The target was Immunity protein 8 from Paenibacillus. Its site combined a stretch of β-strand available for backbone pairing with a neighbouring loop and helix, and the binder was an 83-residue minibinder. All structures and outcomes described here were computed predictions, and none was tested experimentally.

Target sequence: MVIPVLKGLDIIEIKDGLKGSKLRGTAYIAEEDDTGSDCFHFQVLTPEYVTKSLIENKMLNCRATFIVQNFELELLETEIKEILKDCIRPTWEEAANAINRHLNWEYDNIQFYTEKDILSKLDENK

Starting binder sequence: SNYVIRIRLEDGIVTLIIIAGGGEVSEAIPARDLTNENLDILKEEILGAVEALAAAEGLSEDVEEDLKEAAEHSIELLRNQVQ

Backbone model:
């Protein structure tokens, strides 16, 4: 059995015009004894951001999304660790596919969403 | 604005990373040491690092001011962790 382990989290704040800011996250996840990791992407939104996004766009697709009252780094870590407890599978690919139901796996060919694709949508060069 | 601010949690260590103008500065603190006092110290350290980065990379006054404001905001995000 493969036991997925959270190796680390990265969070970047993204300015999104009149909607304010959202947080983009990357979870680095691997097998317990692995020295490398795969990237699993997600976002963290506040109710204020959600409200403004719906006013502007009428719909918000919440795949790979945490909605939080306040940003709390250890809360995110704890929740991701809880998700991983239900993602123990015979192979890494099966474990990663199970994780992909909650977070965007970098190698998901059907729903592949690269860091390059995320960066092309950022408004950081105003 | 051509800068990135990243908050990393790895092995119980929180690192605030600022990348601008081809340079990078960072300050780190154990997650268990996130107190209001230590965050005030970290804030002073990261703002000083931003000033040094701006000088070294020739960043404009507007970019430096934006970086300081963003760094202060990142400290306030971390302050939500304090209990």
């Amino acid at each position: 059995m493969v036991i997925p382990v959270l190796k680390g989290l990265d969070i970047i704040e993204i300015k999104d015009g009149l909607k304010g800011s959202k947080l983009r996250g990357t979870a680095y996840i691997a097998e317990e004894d692995d020295t490398g990791s795969d990237c699993f992407h997600f976002q963290v939104l506040t109710p204020e951001y959600v409200t403004k996004s719906l006013i502007e766009n009428k719909m918000l697709n919440c795949r790979a999304t945490f909605i939080v009252q306040n940003f709390e780094l250890e809360l995110l870590e704890t929740e991701i660790k809880e998700i991983l407890k239900d993602c123990i599978r015979p192979t890494w690919e099966e474990a990663a596919n199970a994780i992909n139901r909650h977070l965007n796996w970098e190698y998901d060919n059907i729903q592949f969403y690269t860091e390059k694709d995320i960066l092309s949508k950022l408004d950081e060069n105003k | 604005s051509n800068y990135v601010i990243r908050i990393r949690l790895e092995d119980g260590i929180v690192t605030l990373i600022i990348i601008a103008g081809g340079g990078e500065v960072s300050e780190a603190i154990p997650a268990r040491d996130l107190t209001n006092e230590n965050l005030d110290i970290l804030k002073e350290e990261i703002l000083g690092a931003v000033e040094a980065l701006a000088a070294a990379e020739g960043l404009s006054e507007d970019v430096e001011e934006d970086l300081k404001e963003a760094a202060e905001h990142s400290i306030e995000l971390l302050r939500n962790q304090v209990q």

In the starting model, I7 and L9 in the binder's first strand formed backbone hydrogen bonds with target I11 and L9, respectively. The binder's second helix met target E13 and the segment from F71 to L73. Each variant was made from, and compared with, the best design so far, termed the working design.

## Variant 1: N2Y

Compared with the starting design, the binder carrying N2Y showed essentially no change in predicted affinity. Neither side chain at this loop position made a steady target contact, although binder V4 gained packing against target I12. The mutation was not retained.

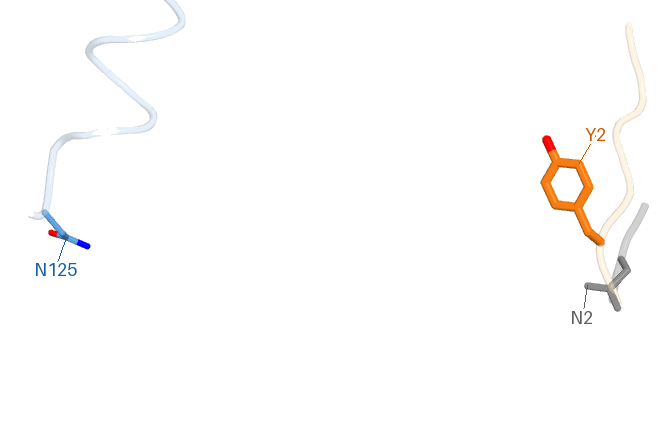
N2Y near target N125, with the old side chain in gray, the new one in orange and the target in blue. The close-ups each come from a single predicted structure, whose polar contacts are dashed; the text goes by what most predictions agree on, which may be fewer bonds.

## Variant 2: Y3R

With Y3R, predicted binding stayed about the same. Arginine, like tyrosine, found no lasting partner on the target from this loop, which probably explained the tolerance. The working design kept Y3.

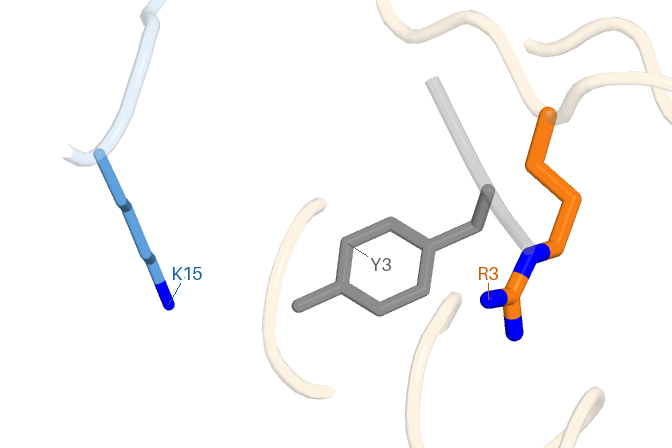
Y3R near target K15.

## Variant 3: L9M and D11A

Once L9M and D11A were in the sequence, computed affinity was essentially unchanged. Methionine, another flexible hydrophobic residue, preserved leucine's strand pairing and its packing against target L73 and E77. In the adjoining binder loop, A11 only grazed target K7, where D11 had made no steady contact. Neither mutation was kept.

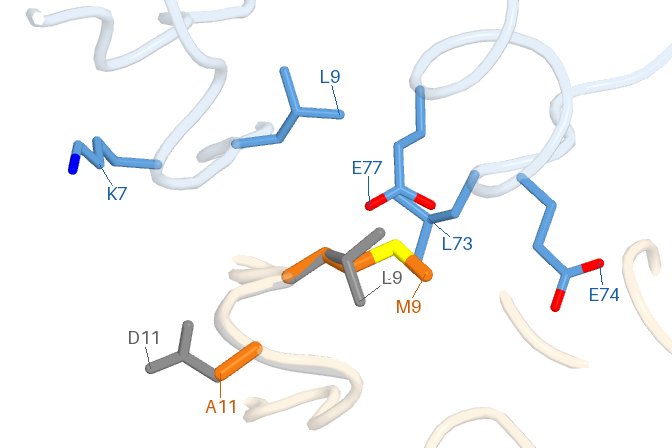
L9M and D11A with target K7, L9, L73, E74 and E77.

## Variant 4: L9W

The predicted outcome of L9W was a loss of binding. Tryptophan kept leucine's contacts, added packing against target L9 and E74, and hydrogen-bonded to target E77, but binder V14 lost contact with target L73. The bulky indole may have gained its contacts at the expense of the surrounding fit, and it was not retained.

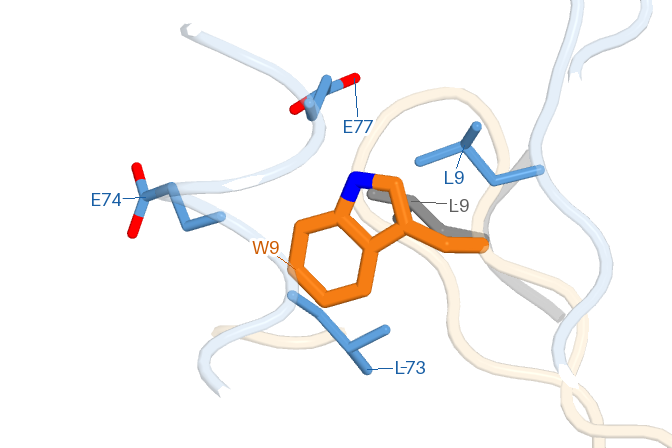
L9W with target L9, L73, E74 and E77.

## Variant 5: L9Y and Q81N

Incorporating L9Y and Q81N raised predicted affinity. Tyrosine maintained the strand pairing and the contacts with target L73 and E77 while also packing against target L9. In the second helix, N81 reproduced glutamine's hydrogen bonds to the backbone of target F71 and L73, and binder N80 gained contact with target N70. Better filling of the space between target strand and helix was a plausible cause, although the two mutations were not separated here. Both entered the working design.

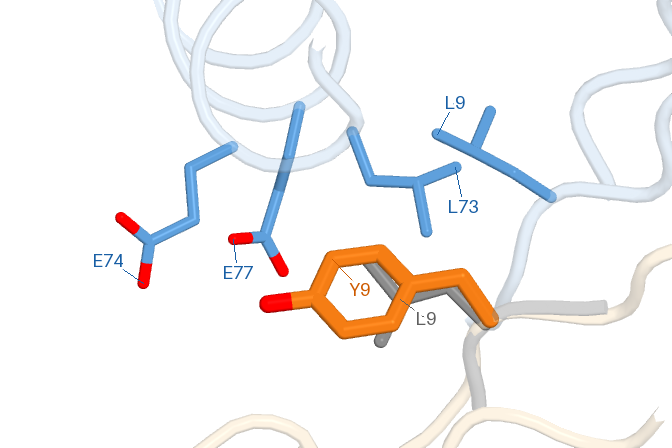
L9Y with target L9, L73, E74 and E77.

## Variant 6: Y9N

Relative to the working design, the Y9N binder showed a large loss of predicted affinity. Asparagine kept the backbone pairing and the contact with target L73, and it hydrogen-bonded to target E77, but packing against target L9 and E77 disappeared. A small polar group apparently could not replace the ring's broad surface, and Y9 was retained.

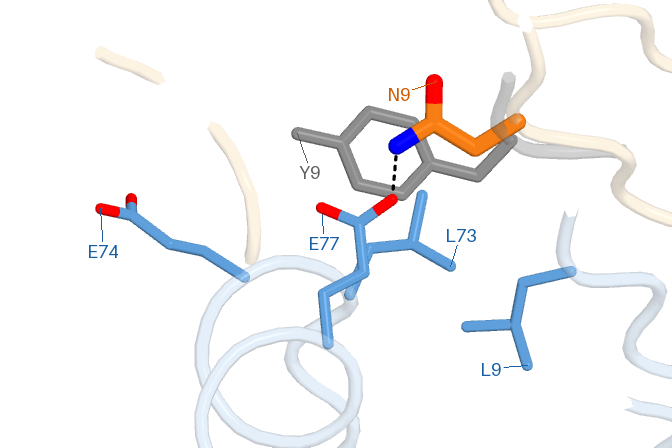
Y9N with target L9, L73, E74 and E77.

## Variant 7: H73S

With H73S, predicted binding went up. Histidine in the second helix had both packed against target E13 and hydrogen-bonded to it, whereas serine kept only the hydrogen bond. A compact hydroxyl may have satisfied the carboxylate with less crowding. H73S was carried forward.

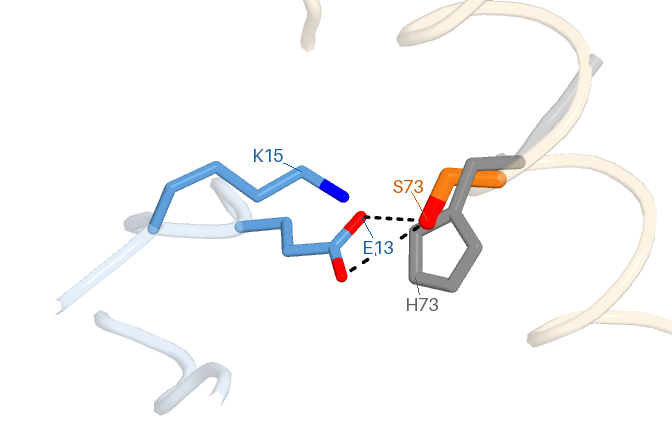
H73S with target E13 and K15.

## Variant 8: I5L and R8M

Once I5L and R8M were in the first strand, computed affinity was lower. Binder position 5 remained in marginal contact with the target. R8 had packed against target D10 and formed a salt bridge with it, whereas methionine only brushed target L9 and D10. Loss of the charge pair was the likelier cause, though this variant alone could not establish that. Neither mutation was kept.

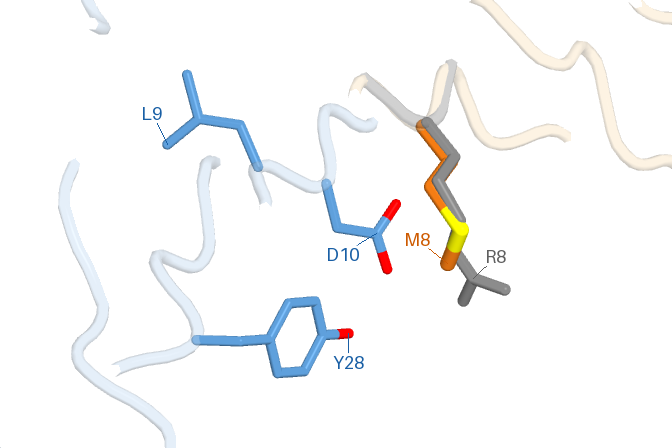
R8M with target L9, D10 and Y28.

## Variant 9: Y9F and E10V

The outcome of Y9F with E10V was no appreciable change in modelled binding. Phenylalanine preserved tyrosine's packing and also reached target E74, suggesting that the ring mattered more than its hydroxyl. Binder E10 had rested against target G8, while valine made only glancing contact with target K7 and G8. The working design was left as it was.

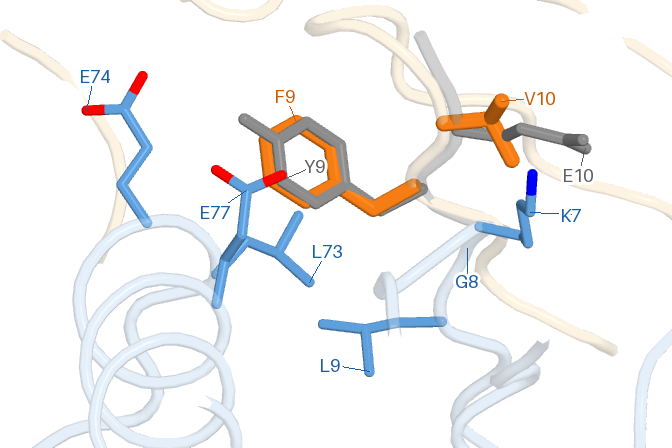
Y9F and E10V with target K7, G8, L9, L73, E74 and E77.

## Variant 10: I7L and Y9L

Incorporating I7L and Y9L sharply reduced predicted affinity. Both positions kept their backbone hydrogen bonds, but position 9 no longer packed against target L9, nor binder N81 against target L73. Removal of the ring and loss of the strand-favoring, β-branched isoleucine could each have contributed. Both mutations were discarded.

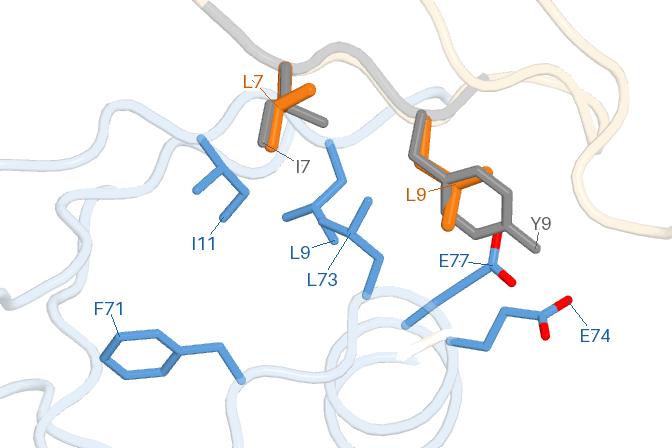
I7L and Y9L with target L9, I11, F71, L73, E74 and E77.

## Variant 11: S73K

Compared with the working design, the binder carrying S73K lost predicted affinity. Despite its complementary charge, lysine scarcely contacted target E13, and serine's hydrogen bond was gone. Binder L77 also lost its packing against that glutamate. A short, well-placed donor seemed to suit this position better than a long cationic chain, and S73 stayed.

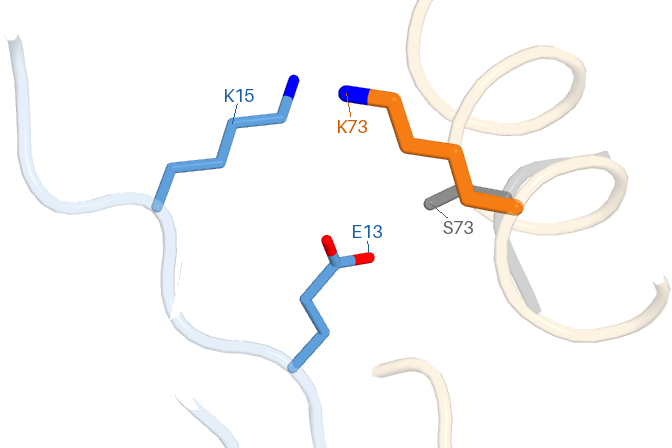
S73K with target E13 and K15.

## Variant 12: I13E

With I13E, predicted binding held roughly steady. This position in the binder's second strand had no persistent target contact before or after. Binder N80 lost its packing against target N70 at no evident cost. The mutation was not adopted.

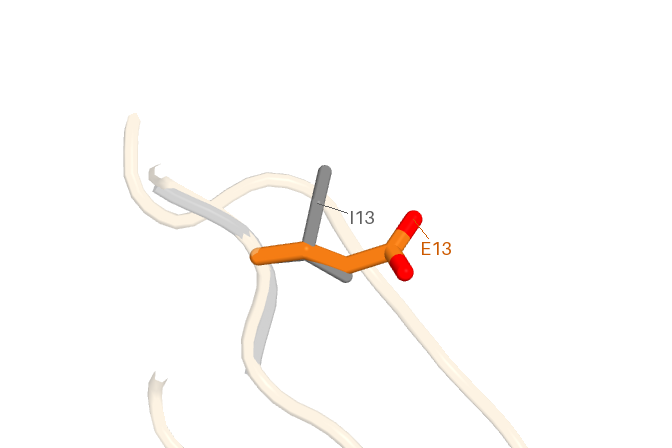
I13E, with no target residue near enough to be drawn.

## Variant 13: L77F

Once L77F was in the second helix, computed affinity was much lower. Leucine had lain against target E13 and F71, whereas phenylalanine met target L23 and F71. Hydrogen bonds from binder S73 to target E13 and from binder N81 to the target L73 backbone were lost, as was the contact of binder N80 with target N70. Binder Y9 gained packing against target E74, but binder D11 came close to the like charge of target E77. The larger side chain probably displaced the helix, and it was not kept.

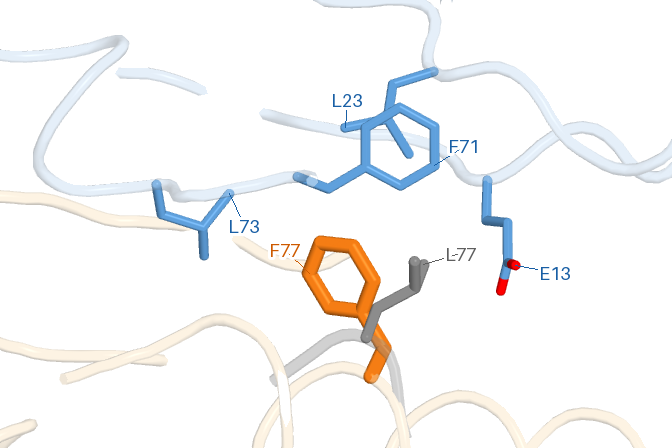
L77F with target E13, L23, F71 and L73.

## Variant 14: L77G

The predicted outcome of L77G was a large loss of binding. The complex could not be modelled reliably, so no new contacts could be assigned. Glycine removed the side chain that had covered target E13 and F71 and may also have destabilized the helix. L77 was retained.

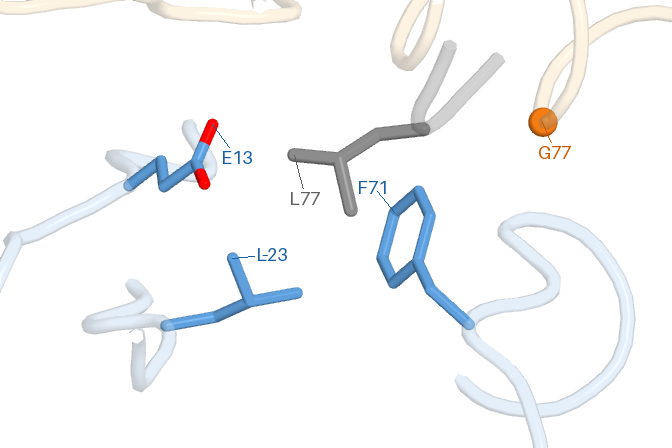
L77G with target E13, L23 and F71.

## Variant 15: L78R

Incorporating L78R greatly reduced predicted affinity. Leucine in the second helix had only skimmed target L73, and the variant had no dependable placement on the target, so contacts did not explain the result. A charged residue here may have disrupted the binder's own hydrophobic packing. The mutation was discarded.

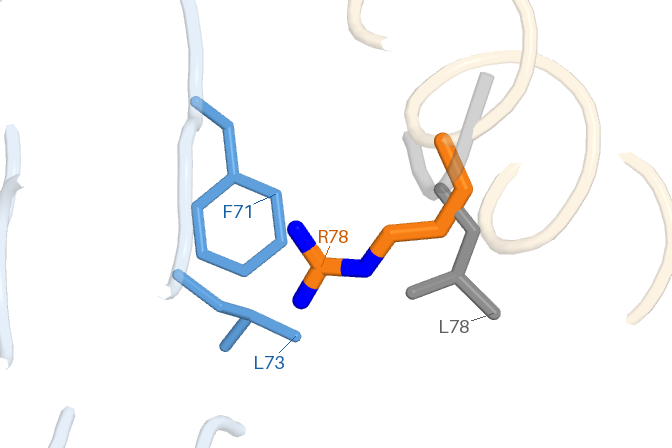
L78R with target F71 and L73, the variant superimposed on the earlier design's pose.

## Variant 16: R6I

Relative to the working design, the R6I binder showed a gain in predicted affinity. Arginine in the first strand had packed against target D10 and formed a salt bridge with it. Isoleucine gave up that bridge but packed against both D10 and I12 of the target. Its β-branched, nonpolar side chain probably suited the paired strands, while binder R8 still supplied a charge partner for target D10. R6I joined the working design.

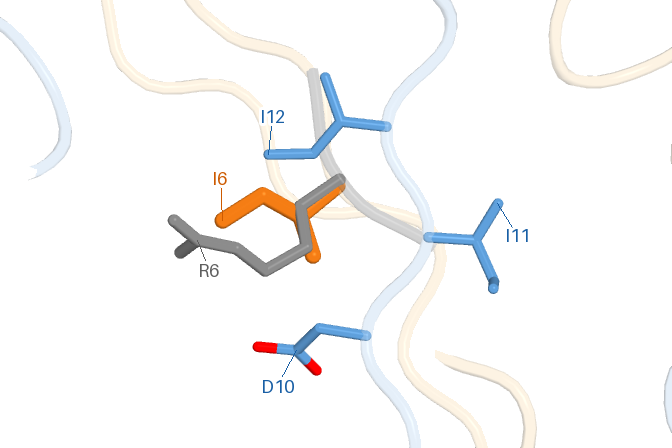
R6I with target D10, I11 and I12, the old binder superimposed on the new pose.

## Variant 17: I5L

With I5L alone, predicted binding stayed about level. Both isomers made only slight contact with target I11 and I12. This pointed to R8M as the source of the loss in variant 8, although the background now included R6I. I5L was not kept.

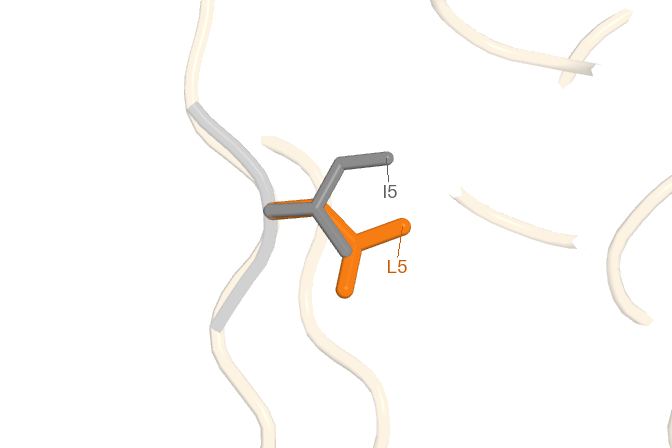
I5L, shown without target residues.

## Variant 18: E10M

Once E10M was in the sequence, computed affinity was about the same. Methionine kept glutamate's contact with target G8 and extended it to K7, and binder Y9 gained a hydrogen bond to target E77. These additions brought no evident benefit, and binder E10 remained.

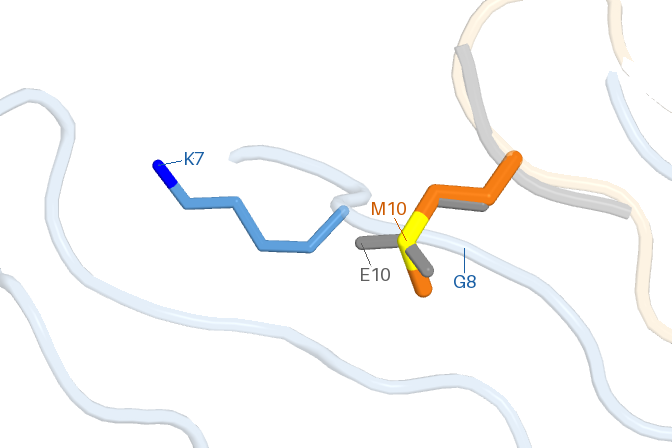
E10M with target K7 and G8.

## Final design and target preferences

The best design was variant 16, which carried R6I, L9Y, H73S and Q81N. Its predicted binding was far better than that of the starting design, and its interface was modelled with confidence.

Final binder sequence: SNYVIIIRYEDGIVTLIIIAGGGEVSEAIPARDLTNENLDILKEEILGAVEALAAAEGLSEDVEEDLKEAAESSIELLRNNVQ

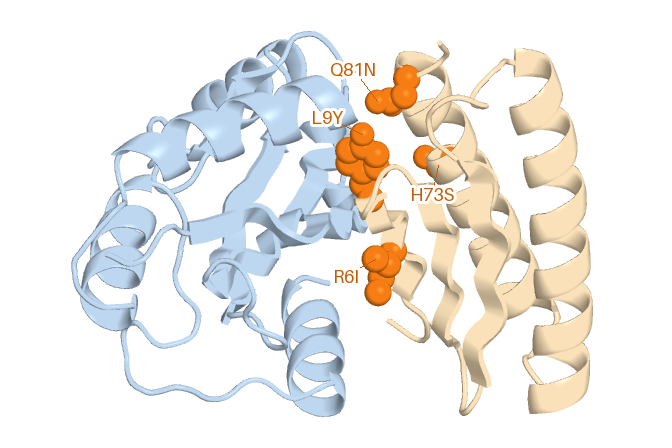
The final complex, with the target in pale blue, the binder in pale orange and side chains that differ from the start as orange spheres.

The predictions favored a binder strand paired through the backbone of positions 7 and 9 with target I11 and L9. Along it, they favored isoleucine at position 6 against target D10 and I12, arginine at 8 for the salt bridge to target D10, and a single aromatic ring at 9 against target L9, L73 and E77. Tryptophan and especially asparagine were disfavored at position 9. Isoleucine was the safer choice at 7, although it was never replaced alone.

On the binder's helix, the predictions favored a small hydrogen-bonding residue at position 73, where serine reached target E13 and K15 in the final model, and leucine at 77 against target E13 and F71. An amide side chain at 81 engaged the backbone of target F71 and L73. Changes to avoid were lysine at 73, phenylalanine or glycine at 77, and arginine at 78. The substitutions tried at binder positions 2, 3, 5, 10, 11 and 13 appeared to matter little, and extra contacts alone were no guarantee of stronger predicted binding.